Q: What is the target, and what does the binder start from?

A: The target is a bacterial protein of the nitroreductase family, of the deazaflavin-dependent oxidoreductase type, and the sequence shown may be only one domain of it. The binder is a 68-residue minibinder made of three helices.

Target sequence: MFKTHAAVYEGSDGRIGAWFGLPTLLLTVVGRKSGKRYSTPLAYFEDGGSYVVVGSDGAARRDPQWWKNLTANPNGSIRVGRKQLDVRARLATGDERARLWELGKGVNPMWSKYQKRTKRELPVVVLTPKS
Starting binder sequence: SEEDERFRQFEIMMRVMHRMIQGEPISESDRREGIRILRIIAADVEQSSDPDDQEFAEEVREIIARLQ

Computed backbone of the complex, before any changes:
């Protein structure tokens, strides 16, 4: 059976991430200027039923576009394995950010290295499934 | 280190996948490294007799074809 290009790519990102031992989700957001949908694969970890991602874009000096878009419209969706979930994004701050940052270091150690190479505080973003 | 290289390769793959999903240009170096990594993944996974792994190996080969 012939699969569409989008279905092939979107289904494969999770298995590719798993091969590296890094859990990966596909985040879809609404473009803040265009209103179009944009999707990006991200390493993640779970916390209390929510999905946590980090806006590193390596050590880039600016926040990634997906976070800028979520700042303008915090409603998005994620694909995690076979689940498709609508989510609402928020920035982790204070003690919550500190705790999530420590957990994240065990998931993707490069986040700490990226943080040392940039002056911007990397956003720790909590994606909570809508009820 | 080997761990650092694994994470660096992961970041390259996620960047390549992002650009493919969006239909955006991929740098020549990312394209070459992405193909190299995907060939390793496909060769590793296709050794499995599991039909799901065989299907994934086919998906990886299609991605490689699109990158060439």
């Amino acid at each position: 059976m012939f699969k569409t290009h989008a279905a092939v790519y979107e289904g494969s990102d999770g298995r590719i991430g798993a091969w590296f031992g890094l859990p990966t989700l596909l985040l879809t957001v609404v473009g803040r200027k265009s209103g179009k949908r944009y999707s990006t694969p991200l390493a993640y970890f779970e916390d209390g039923g929510s999905y946590v991602v980090v806006g590193s874009d390596g050590a880039a000096r600016r926040d990634p576009q997906w976070w800028k878009n979520l700042t303008a419209n915090p409603n998005g969706s994620i694909r995690v394995g076979r689940k498709q979930l609508d989510v609402r994004a928020r920035l982790a701050t204070g003690d919550e950010r500190a705790r999530l940052w420590e957990l994240g270091k065990g998931v993707n150690p490069m986040w700490s290295k990226y943080q040392k190479r940039t002056k911007r505080e990397l956003p720790v973003v909590v994606l909570t499934p809508k009820s | 280190s080997e761990e650092d290289e694994r994470f660096r390769q992961f970041e390259i793959m996620m960047r390549v996948m992002h650009r493919m999903i969006q239909g955006e240009p991929i740098s020549e170096s990312d394209r070459r490294e992405g193909i190299r990594i995907l060939r390793i993944i496909a060769a590793d996974v296709e050794q499995s007799s599991d039909p799901d792994d065989q299907e994934f190996a086919e998906e990886v080969r299609e991605i490689i074809a699109r990158l060439q």

Q: What does the site on the target look like?

A: It is mostly greasy, with polar and charged residues at its edges. One target helix supplies His5, Ala6, Val8, Tyr9, Ser12, Arg15, Ile16, Trp19 and Phe20. Next to it lie strand residues such as Thr24, Tyr38, Ser39, Thr40, Pro41 and Ala43, and a further stretch brings Asn108, Pro109, Met110, Lys113 and Tyr114. The binder's helix 1 covers much of this surface, helix 2 sits over Trp19 and Phe20, and helix 3 runs along the target helix from His5 to Ile16.

Q: How far can the outcomes below be trusted?

A: The structures and the binding outcomes are all computed from predictions; nothing here has been measured. Each design is compared with the baseline, meaning the best design so far, and a swap is carried forward only if it replaces that baseline.

Q: Begin with Arg6 on helix 1 of the binder. Its side chain hydrogen-bonds to the backbone of the target's Phe20. What does Arg6→Val do?

A: It is predicted to destabilize the complex by a wide margin, so the baseline keeps Arg6. The model finds no placement it trusts for this design, so no new contacts can be read. A likely reason is that valine, being nonpolar, cannot make the hydrogen bond that arginine offers Phe20.

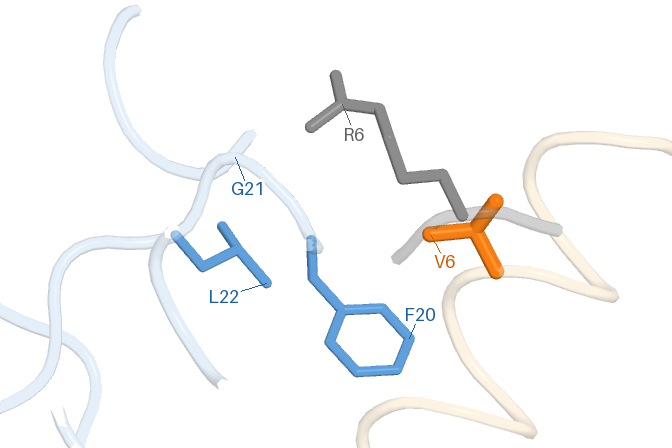
Arg6→Val on the binder, with the old side chain in gray, the new one in orange and the target's Phe20, Gly21 and Leu22 in blue. Dashes in these pictures mark polar contacts in a single prediction; the discussion ignores those that don't recur across predictions.

Q: Glu11, further along helix 1, lies against the target's Tyr114. What about Glu11→Ser?

A: This design scores below the baseline in the predictions, and Glu11 stays. Serine reaches Tyr114 only faintly, where glutamate rests firmly against it. The smaller side chain probably leaves part of the tyrosine uncovered.

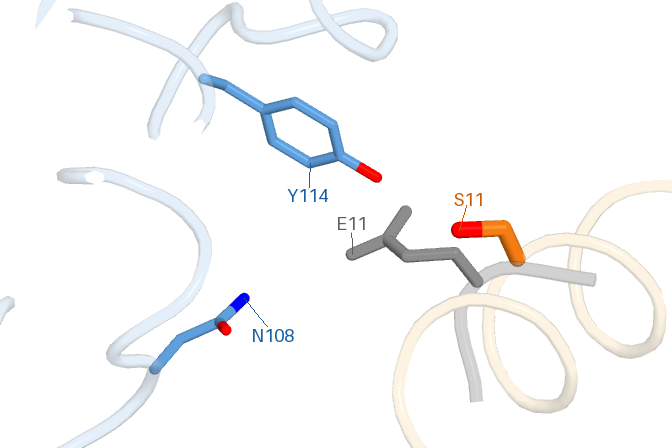
Glu11→Ser on the binder, shown with the target's Asn108 and Tyr114.

Q: Met13 is also on helix 1, and it presses on the target's Phe20. How does Met13→Phe fare?

A: The swap is predicted to be harmful, and methionine is retained. The prediction gives no dependable pose, so there are no new contacts to compare. Perhaps the bulkier, more rigid aromatic ring is harder to fit here than a flexible methionine, but the contacts cannot confirm that.

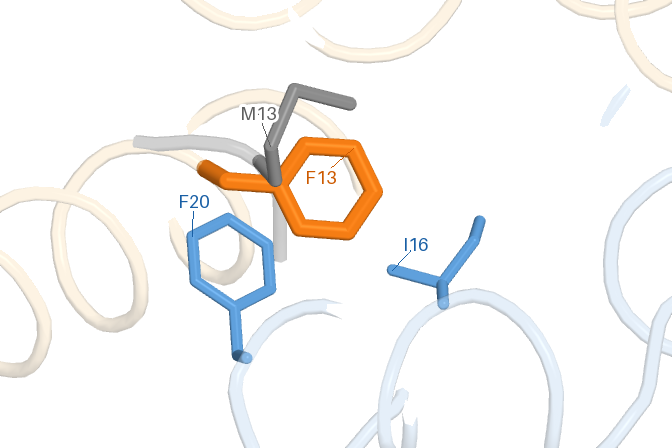
Met13→Phe on the binder, shown with the target's Ile16 and Phe20.

Q: Return to Arg6, still an arginine in the baseline. Does a longer greasy side chain, Arg6→Leu, behave differently from valine?

A: No: it too is predicted to be strongly harmful, and Arg6 remains. Again the model settles on no reliable placement. Leucine is larger than valine but equally unable to hydrogen-bond through its side chain, so the pair together suggest that polarity matters at this position more than greasy bulk.

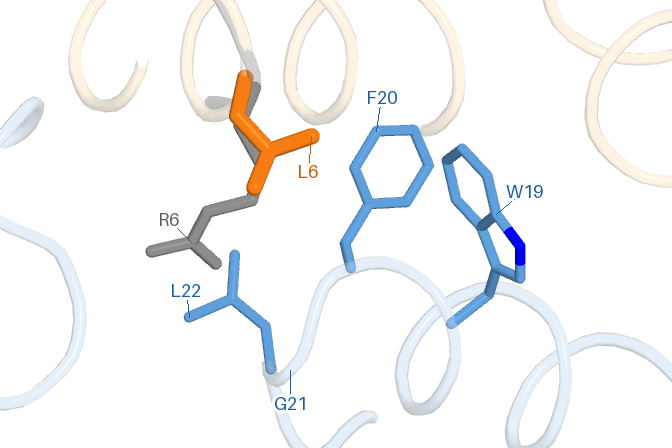
Arg6→Leu on the binder, shown with the target's Trp19, Phe20, Gly21 and Leu22.

Q: Now helix 3. Glu59 hydrogen-bonds to the target's Ser12. What happens with Glu59→Asp?

A: Very little: the design scores level with the baseline, which keeps Glu59. The contacts do shift. Aspartate gives up Ser12, forms a salt bridge with the target's Lys3 and touches Val8. One polar interaction seems to be traded for another, with no predicted net benefit.

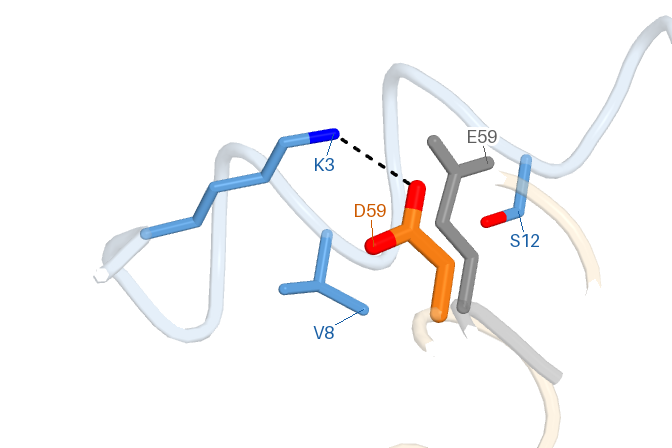
Glu59→Asp on the binder, shown with the target's Lys3, Val8 and Ser12.

Q: And if the charge at that position is removed altogether, with Glu59→Leu?

A: That is predicted to stabilize the complex, and Leu59 joins the baseline. The leucine lies against the target's Phe2, Val8, Gly11 and Ser12, a broader contact than the glutamate's single hydrogen bond. A greasy side chain plausibly suits the nonpolar part of this patch, Val8 and Phe2 above all. Elsewhere, the binder's Arg66 gains a hydrogen bond to the backbone of Phe2 and contact with Val8, while His18 loses its hydrogen bond to the backbone of Ser39.

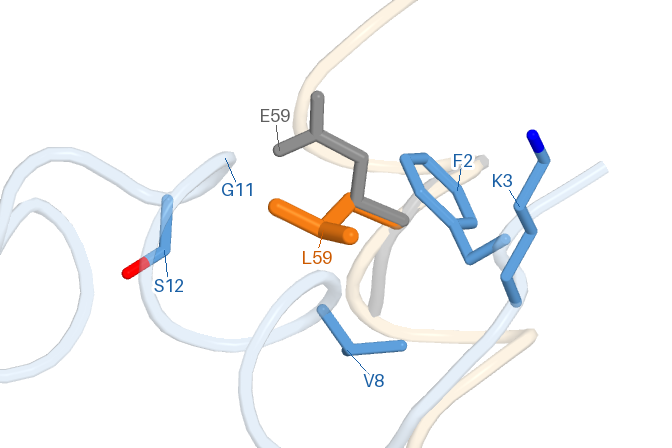
Glu59→Leu on the binder, shown with the target's Phe2, Lys3, Val8, Gly11 and Ser12.

Q: Arg66, near the end of helix 3, now hydrogen-bonds to the backbone of the target's Phe2 and rests on His5 and Val8. What does Arg66→Gln do?

A: It is predicted to be harmless, with no real change in score, so the baseline is unaltered. Yet the contacts thin out: glutamine only grazes Lys3 and Val8, and contacts from Arg6 to Phe20 and from Leu59 to Phe2 disappear as well. The likeliest reading is that Arg66's contacts, at the edge of the interface, contribute little to the predicted binding.

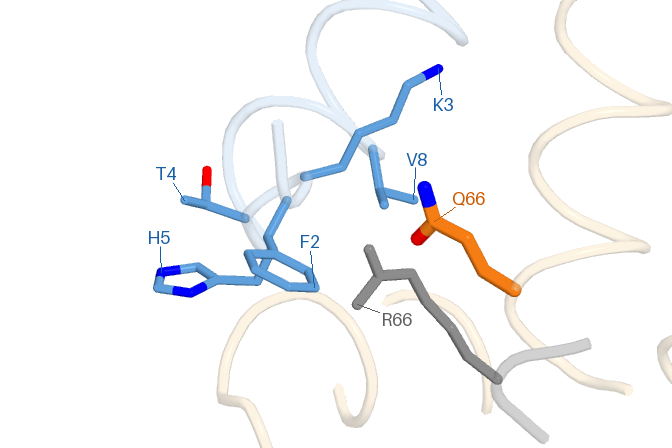
Arg66→Gln on the binder, shown with the target's Phe2, Lys3, Thr4, His5 and Val8.

Q: Near the start of helix 1, Glu3 just reaches the target's Pro109. What about Glu3→Asp?

A: The score stays about where it was, and Glu3 is kept. Aspartate holds no lasting contact with the target, but glutamate had only a slight one to lose. The charge is the same and the side chain merely shorter, which fits a neutral result.

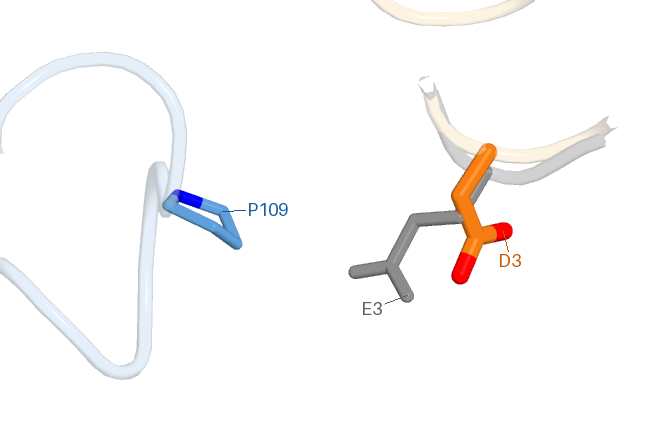
Glu3→Asp on the binder, shown with the target's Pro109.

Q: Asp53, at the start of helix 3, forms a salt bridge with the target's Arg15. What does Asp53→Ser do?

A: Predicted binding is essentially unchanged, and the baseline stays as it is. Serine has no charge to pair with Arg15 and makes no steady contact with the target, so the salt bridge is simply lost. That it costs so little suggests this charge pair adds little to the predicted binding.

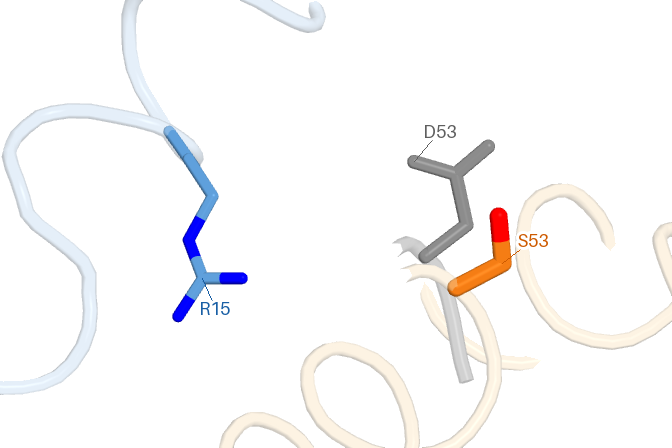
Asp53→Ser on the binder, shown with the target's Arg15.

Q: Gln22, at the far end of helix 1, lies against the target's Tyr38 and hydrogen-bonds to the backbone of Ser39. How does Gln22→Asp score?

A: It scores below the baseline in the predictions, so Gln22 stays. Aspartate only skims Ser39 and loses Tyr38. Contacts elsewhere move both ways: the binder's Met20 and Ile63 pick up Tyr9, while Arg6 loses Phe20, Phe10 loses Thr24 and Leu59 loses Phe2. A negative charge in place of a neutral amide may be what this spot tolerates poorly.

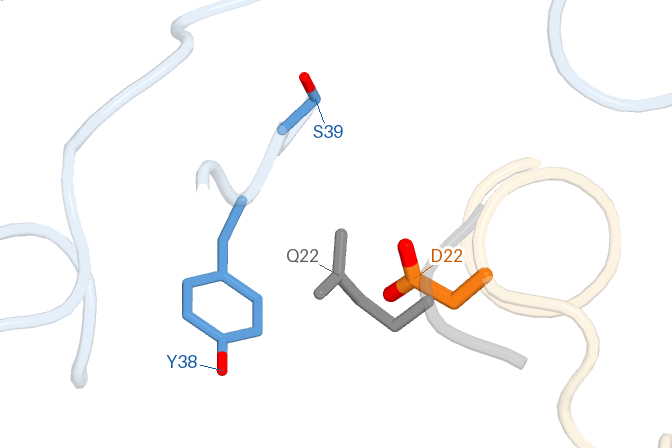
Gln22→Asp on the binder, shown with the target's Tyr38 and Ser39.

Q: Phe56, on helix 3, rests on the target's Arg15 and Ile16. What does Phe56→Glu do, given that glutamate could in principle pair with an arginine?

A: It is predicted to destabilize the complex severely, and Phe56 is retained. No trustworthy pose emerges, so whether any such pairing forms cannot be said. Losing a large greasy ring beside Ile16 is the probable cost, and the chance of a charge pair does not make up for it in the prediction.

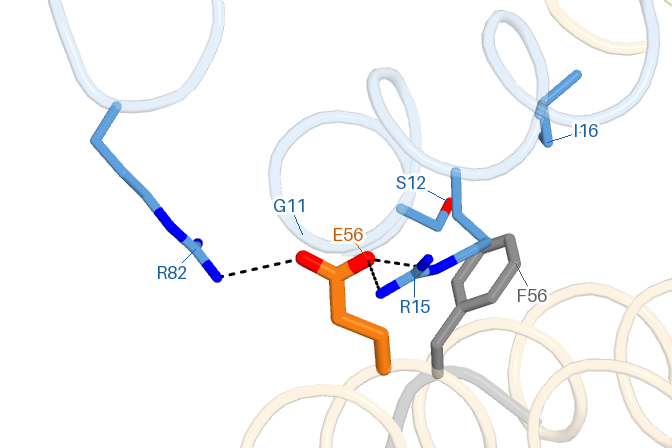
Phe56→Glu on the binder, shown with the target's Gly11, Ser12, Arg15, Ile16 and Arg82.

Q: Asp4, at the start of helix 1, has a salt bridge with the target's Lys113. What if its charge is reversed, with Asp4→Arg?

A: The design is predicted to bind less well than the baseline, which keeps Asp4. Arginine makes no steady contact with the target, and the hydrogen bond from Arg66 to the backbone of Phe2 is lost too. Two positive charges repel, so arginine cannot replace aspartate as a partner for Lys113.

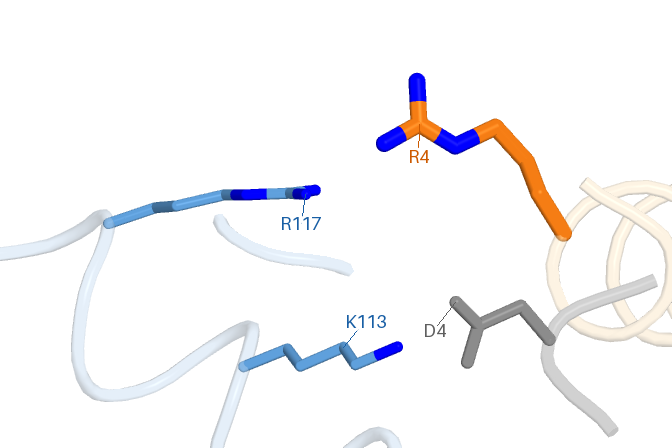
Asp4→Arg on the binder, shown with the target's Lys113 and Arg117.

Q: Position 22 again, where the baseline still has glutamine. What about the opposite charge, Gln22→Lys?

A: This swap is predicted to be very harmful, more so than aspartate, and glutamine stays. The model offers no pose it trusts, so the fate of the Tyr38 and Ser39 contacts is unknown. With both charges scoring below glutamine, a neutral side chain appears to suit this position better.

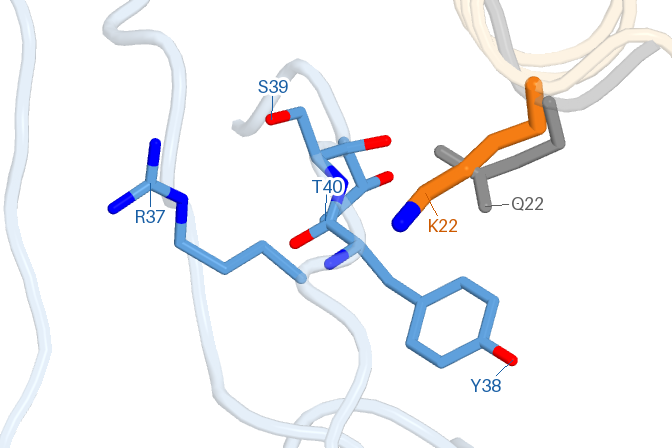
Gln22→Lys on the binder, with the variant laid onto the earlier design's pose, shown with the target's Arg37, Tyr38, Ser39 and Thr40.

Q: Leu59 is now part of the baseline. Does another greasy side chain, Leu59→Met, do as well?

A: About as well: the predicted score barely moves, and leucine is kept. Methionine touches only Gly11, giving up Phe2, Val8 and Ser12. Other contacts come and go: Phe7 gains Asn108 and His18 regains its hydrogen bond to the backbone of Ser39, while Ile21 loses Ser39 and Arg66 loses the backbone of Phe2. Both side chains are nonpolar and similar in size, which may be why they score alike.

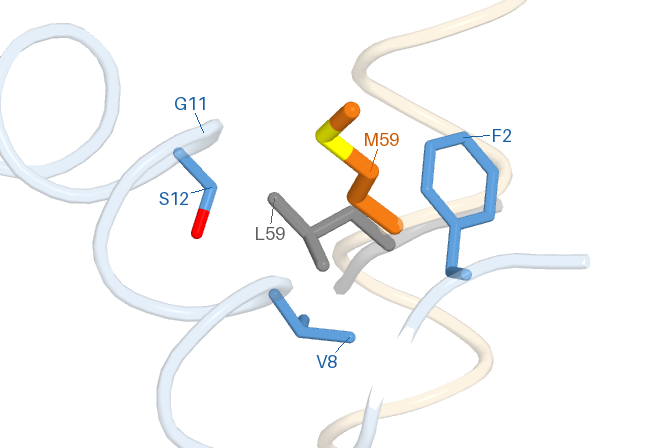
Leu59→Met on the binder, shown with the target's Phe2, Val8, Gly11 and Ser12.

Q: What does Gln22→Asn do, keeping the amide but shortening the side chain?

A: It scores far above the baseline in the predictions, and Asn22 is carried forward. The contacts hardly explain so large a gain. Asparagine still lies against Tyr38 and still hydrogen-bonds to the backbone of Ser39, just as glutamine did, and the only listed addition is Phe56 touching Ser12. What can be said is that the neutral amide is kept, and that a shorter one appears to suit this spot.

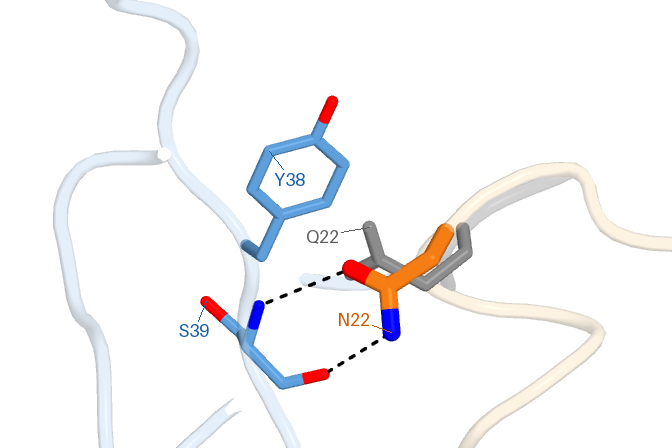
Gln22→Asn on the binder, shown with the target's Tyr38 and Ser39.

Q: Phe56 now rests on the target's Ser12, Arg15 and Ile16. Can a larger aromatic take over, with Phe56→Trp?

A: It can, without gain or loss: the design is predicted to match the baseline, which keeps Phe56. Tryptophan covers the same three target residues, though the salt bridge between the binder's Asp53 and Arg15 goes. Both side chains are large and aromatic, which probably accounts for the similar score.

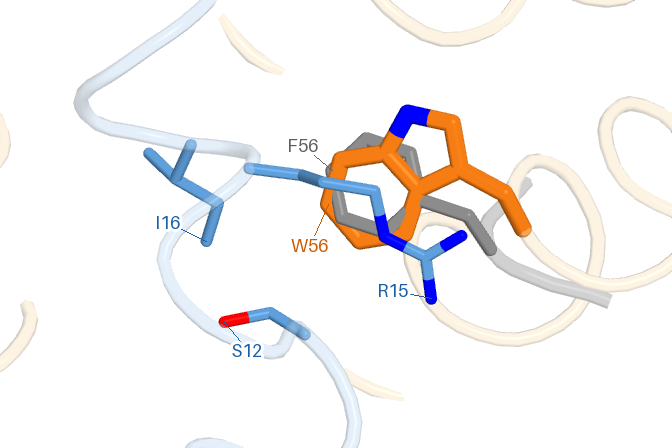
Phe56→Trp on the binder, shown with the target's Ser12, Arg15 and Ile16.

Q: Back to Asp4 and its salt bridge with Lys113. Is a neutral side chain acceptable there, as in Asp4→Gln?

A: The predictions say it is harmful, so aspartate remains. Glutamine makes no steady contact with the target. The rest of the interface shifts as well: Met17 gains Val8, Gly11 and Ser12, while Met13 loses Ile16, Ile37 loses Phe20 and Asp53 loses Arg15. Since neither a neutral nor a positive side chain matches aspartate, the negative charge facing Lys113 is probably what counts.

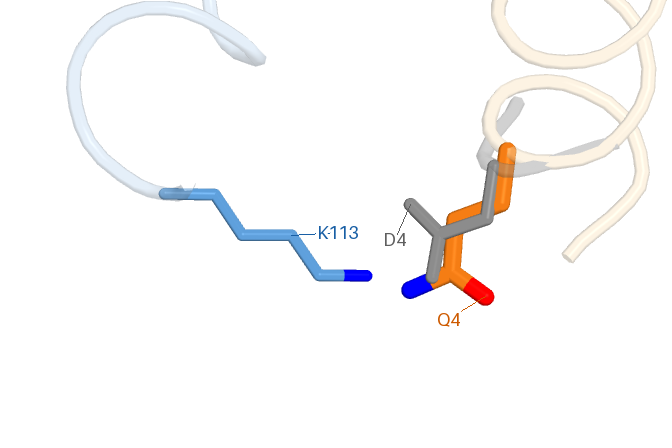
Asp4→Gln on the binder, shown with the target's Lys113.

Q: On helix 2, Asp44 hydrogen-bonds to the target's Trp19. How does Asp44→Asn compare?

A: Asp44→Asn is predicted to be helpful, and Asn44 enters the baseline. The hydrogen bond to Trp19 is replaced by side-chain contact with the same residue, and a hydrogen bond from the backbone of the binder's Asp52 to Arg15 is lost. Perhaps a neutral amide sits more comfortably against a large aromatic ring than a charged group does, though the contacts alone do not show why the score rises.

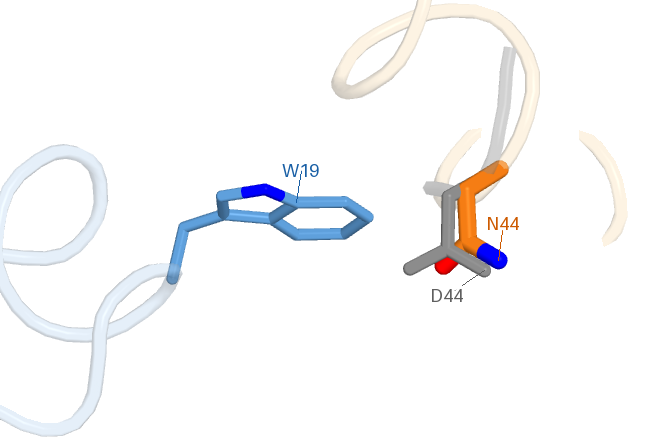
Asp44→Asn on the binder, shown with the target's Trp19.

Q: And Phe56→Lys, a long, positively charged side chain in place of the ring on helix 3?

A: It is predicted to weaken the complex greatly, and Phe56 is kept. Lysine does find partners, hydrogen-bonding to the backbone of Arg15 and lying along that residue, but it loses Ser12 and Ile16. Around it, Met17 moves from Tyr9 to Val8, Ser12 and Ile16, Met20 loses His5 and Ile21 loses Ala6. With glutamate and lysine both far below and tryptophan level, the position seems to need a large aromatic rather than a charge of either sign.

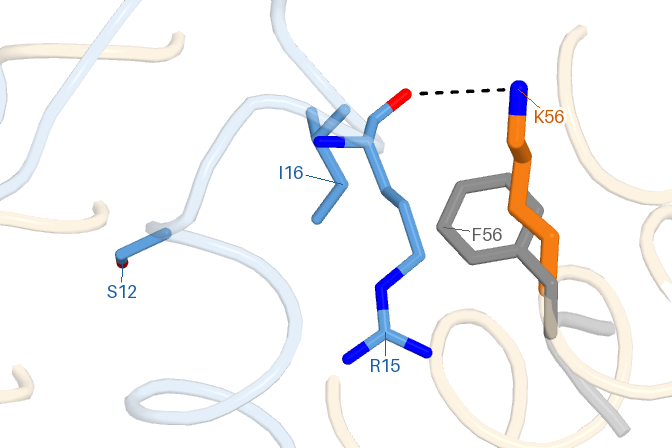
Phe56→Lys on the binder, shown with the target's Ser12, Arg15 and Ile16.

Q: Which design comes out best, then?

A: The one carrying Glu59→Leu + Gln22→Asn + Asp44→Asn. It is predicted to bind far better than the starting design, and its modelled interface is a confident one.

Final binder sequence: SEEDERFRQFEIMMRVMHRMINGEPISESDRREGIRILRIIAANVEQSSDPDDQEFAELVREIIARLQ

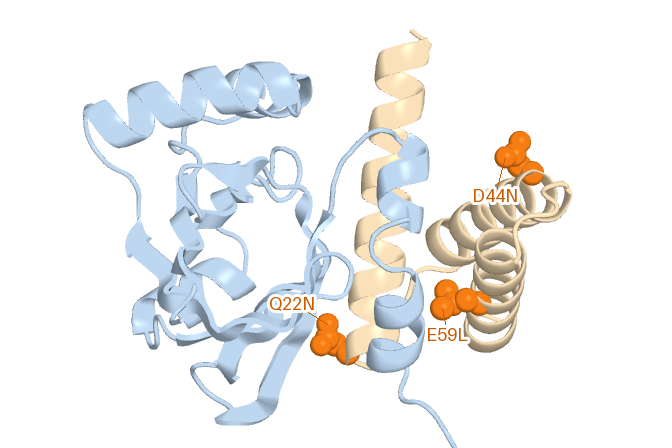
The whole final complex, with the target in pale blue, the binder in pale orange and the side chains that differ from the start as orange spheres.

Q: What does this target want from a binder, going by these predictions?

A: The predictions favor a mainly greasy interface with a few well-placed polar groups. On helix 3, position 56 should hold a large aromatic against Ser12, Arg15 and Ile16; phenylalanine and tryptophan score alike, and either charge is very costly. Position 59 favors a nonpolar side chain near Val8 and Gly11, with leucine and methionine about equal.

On helix 1, keep Arg6 for the backbone of Phe20, since valine and leucine both fail badly there. Keep a negative charge at position 4 for Lys113. Position 22 is best with a short neutral amide by Tyr38 and Ser39: asparagine beats glutamine, and charges should be avoided. Glu11 and Met13 are better left alone, though only one replacement was tried at each. On helix 2, asparagine at position 44 is favored over aspartate beside Trp19, again on a single comparison.

Not every visible contact matters equally. The salt bridge from Asp53 to Arg15 and the contacts of Arg66 can be lost with little predicted cost, and Glu3 can be shortened freely. So a contact seen in a model is a reason to test a position, not proof that it carries the binding.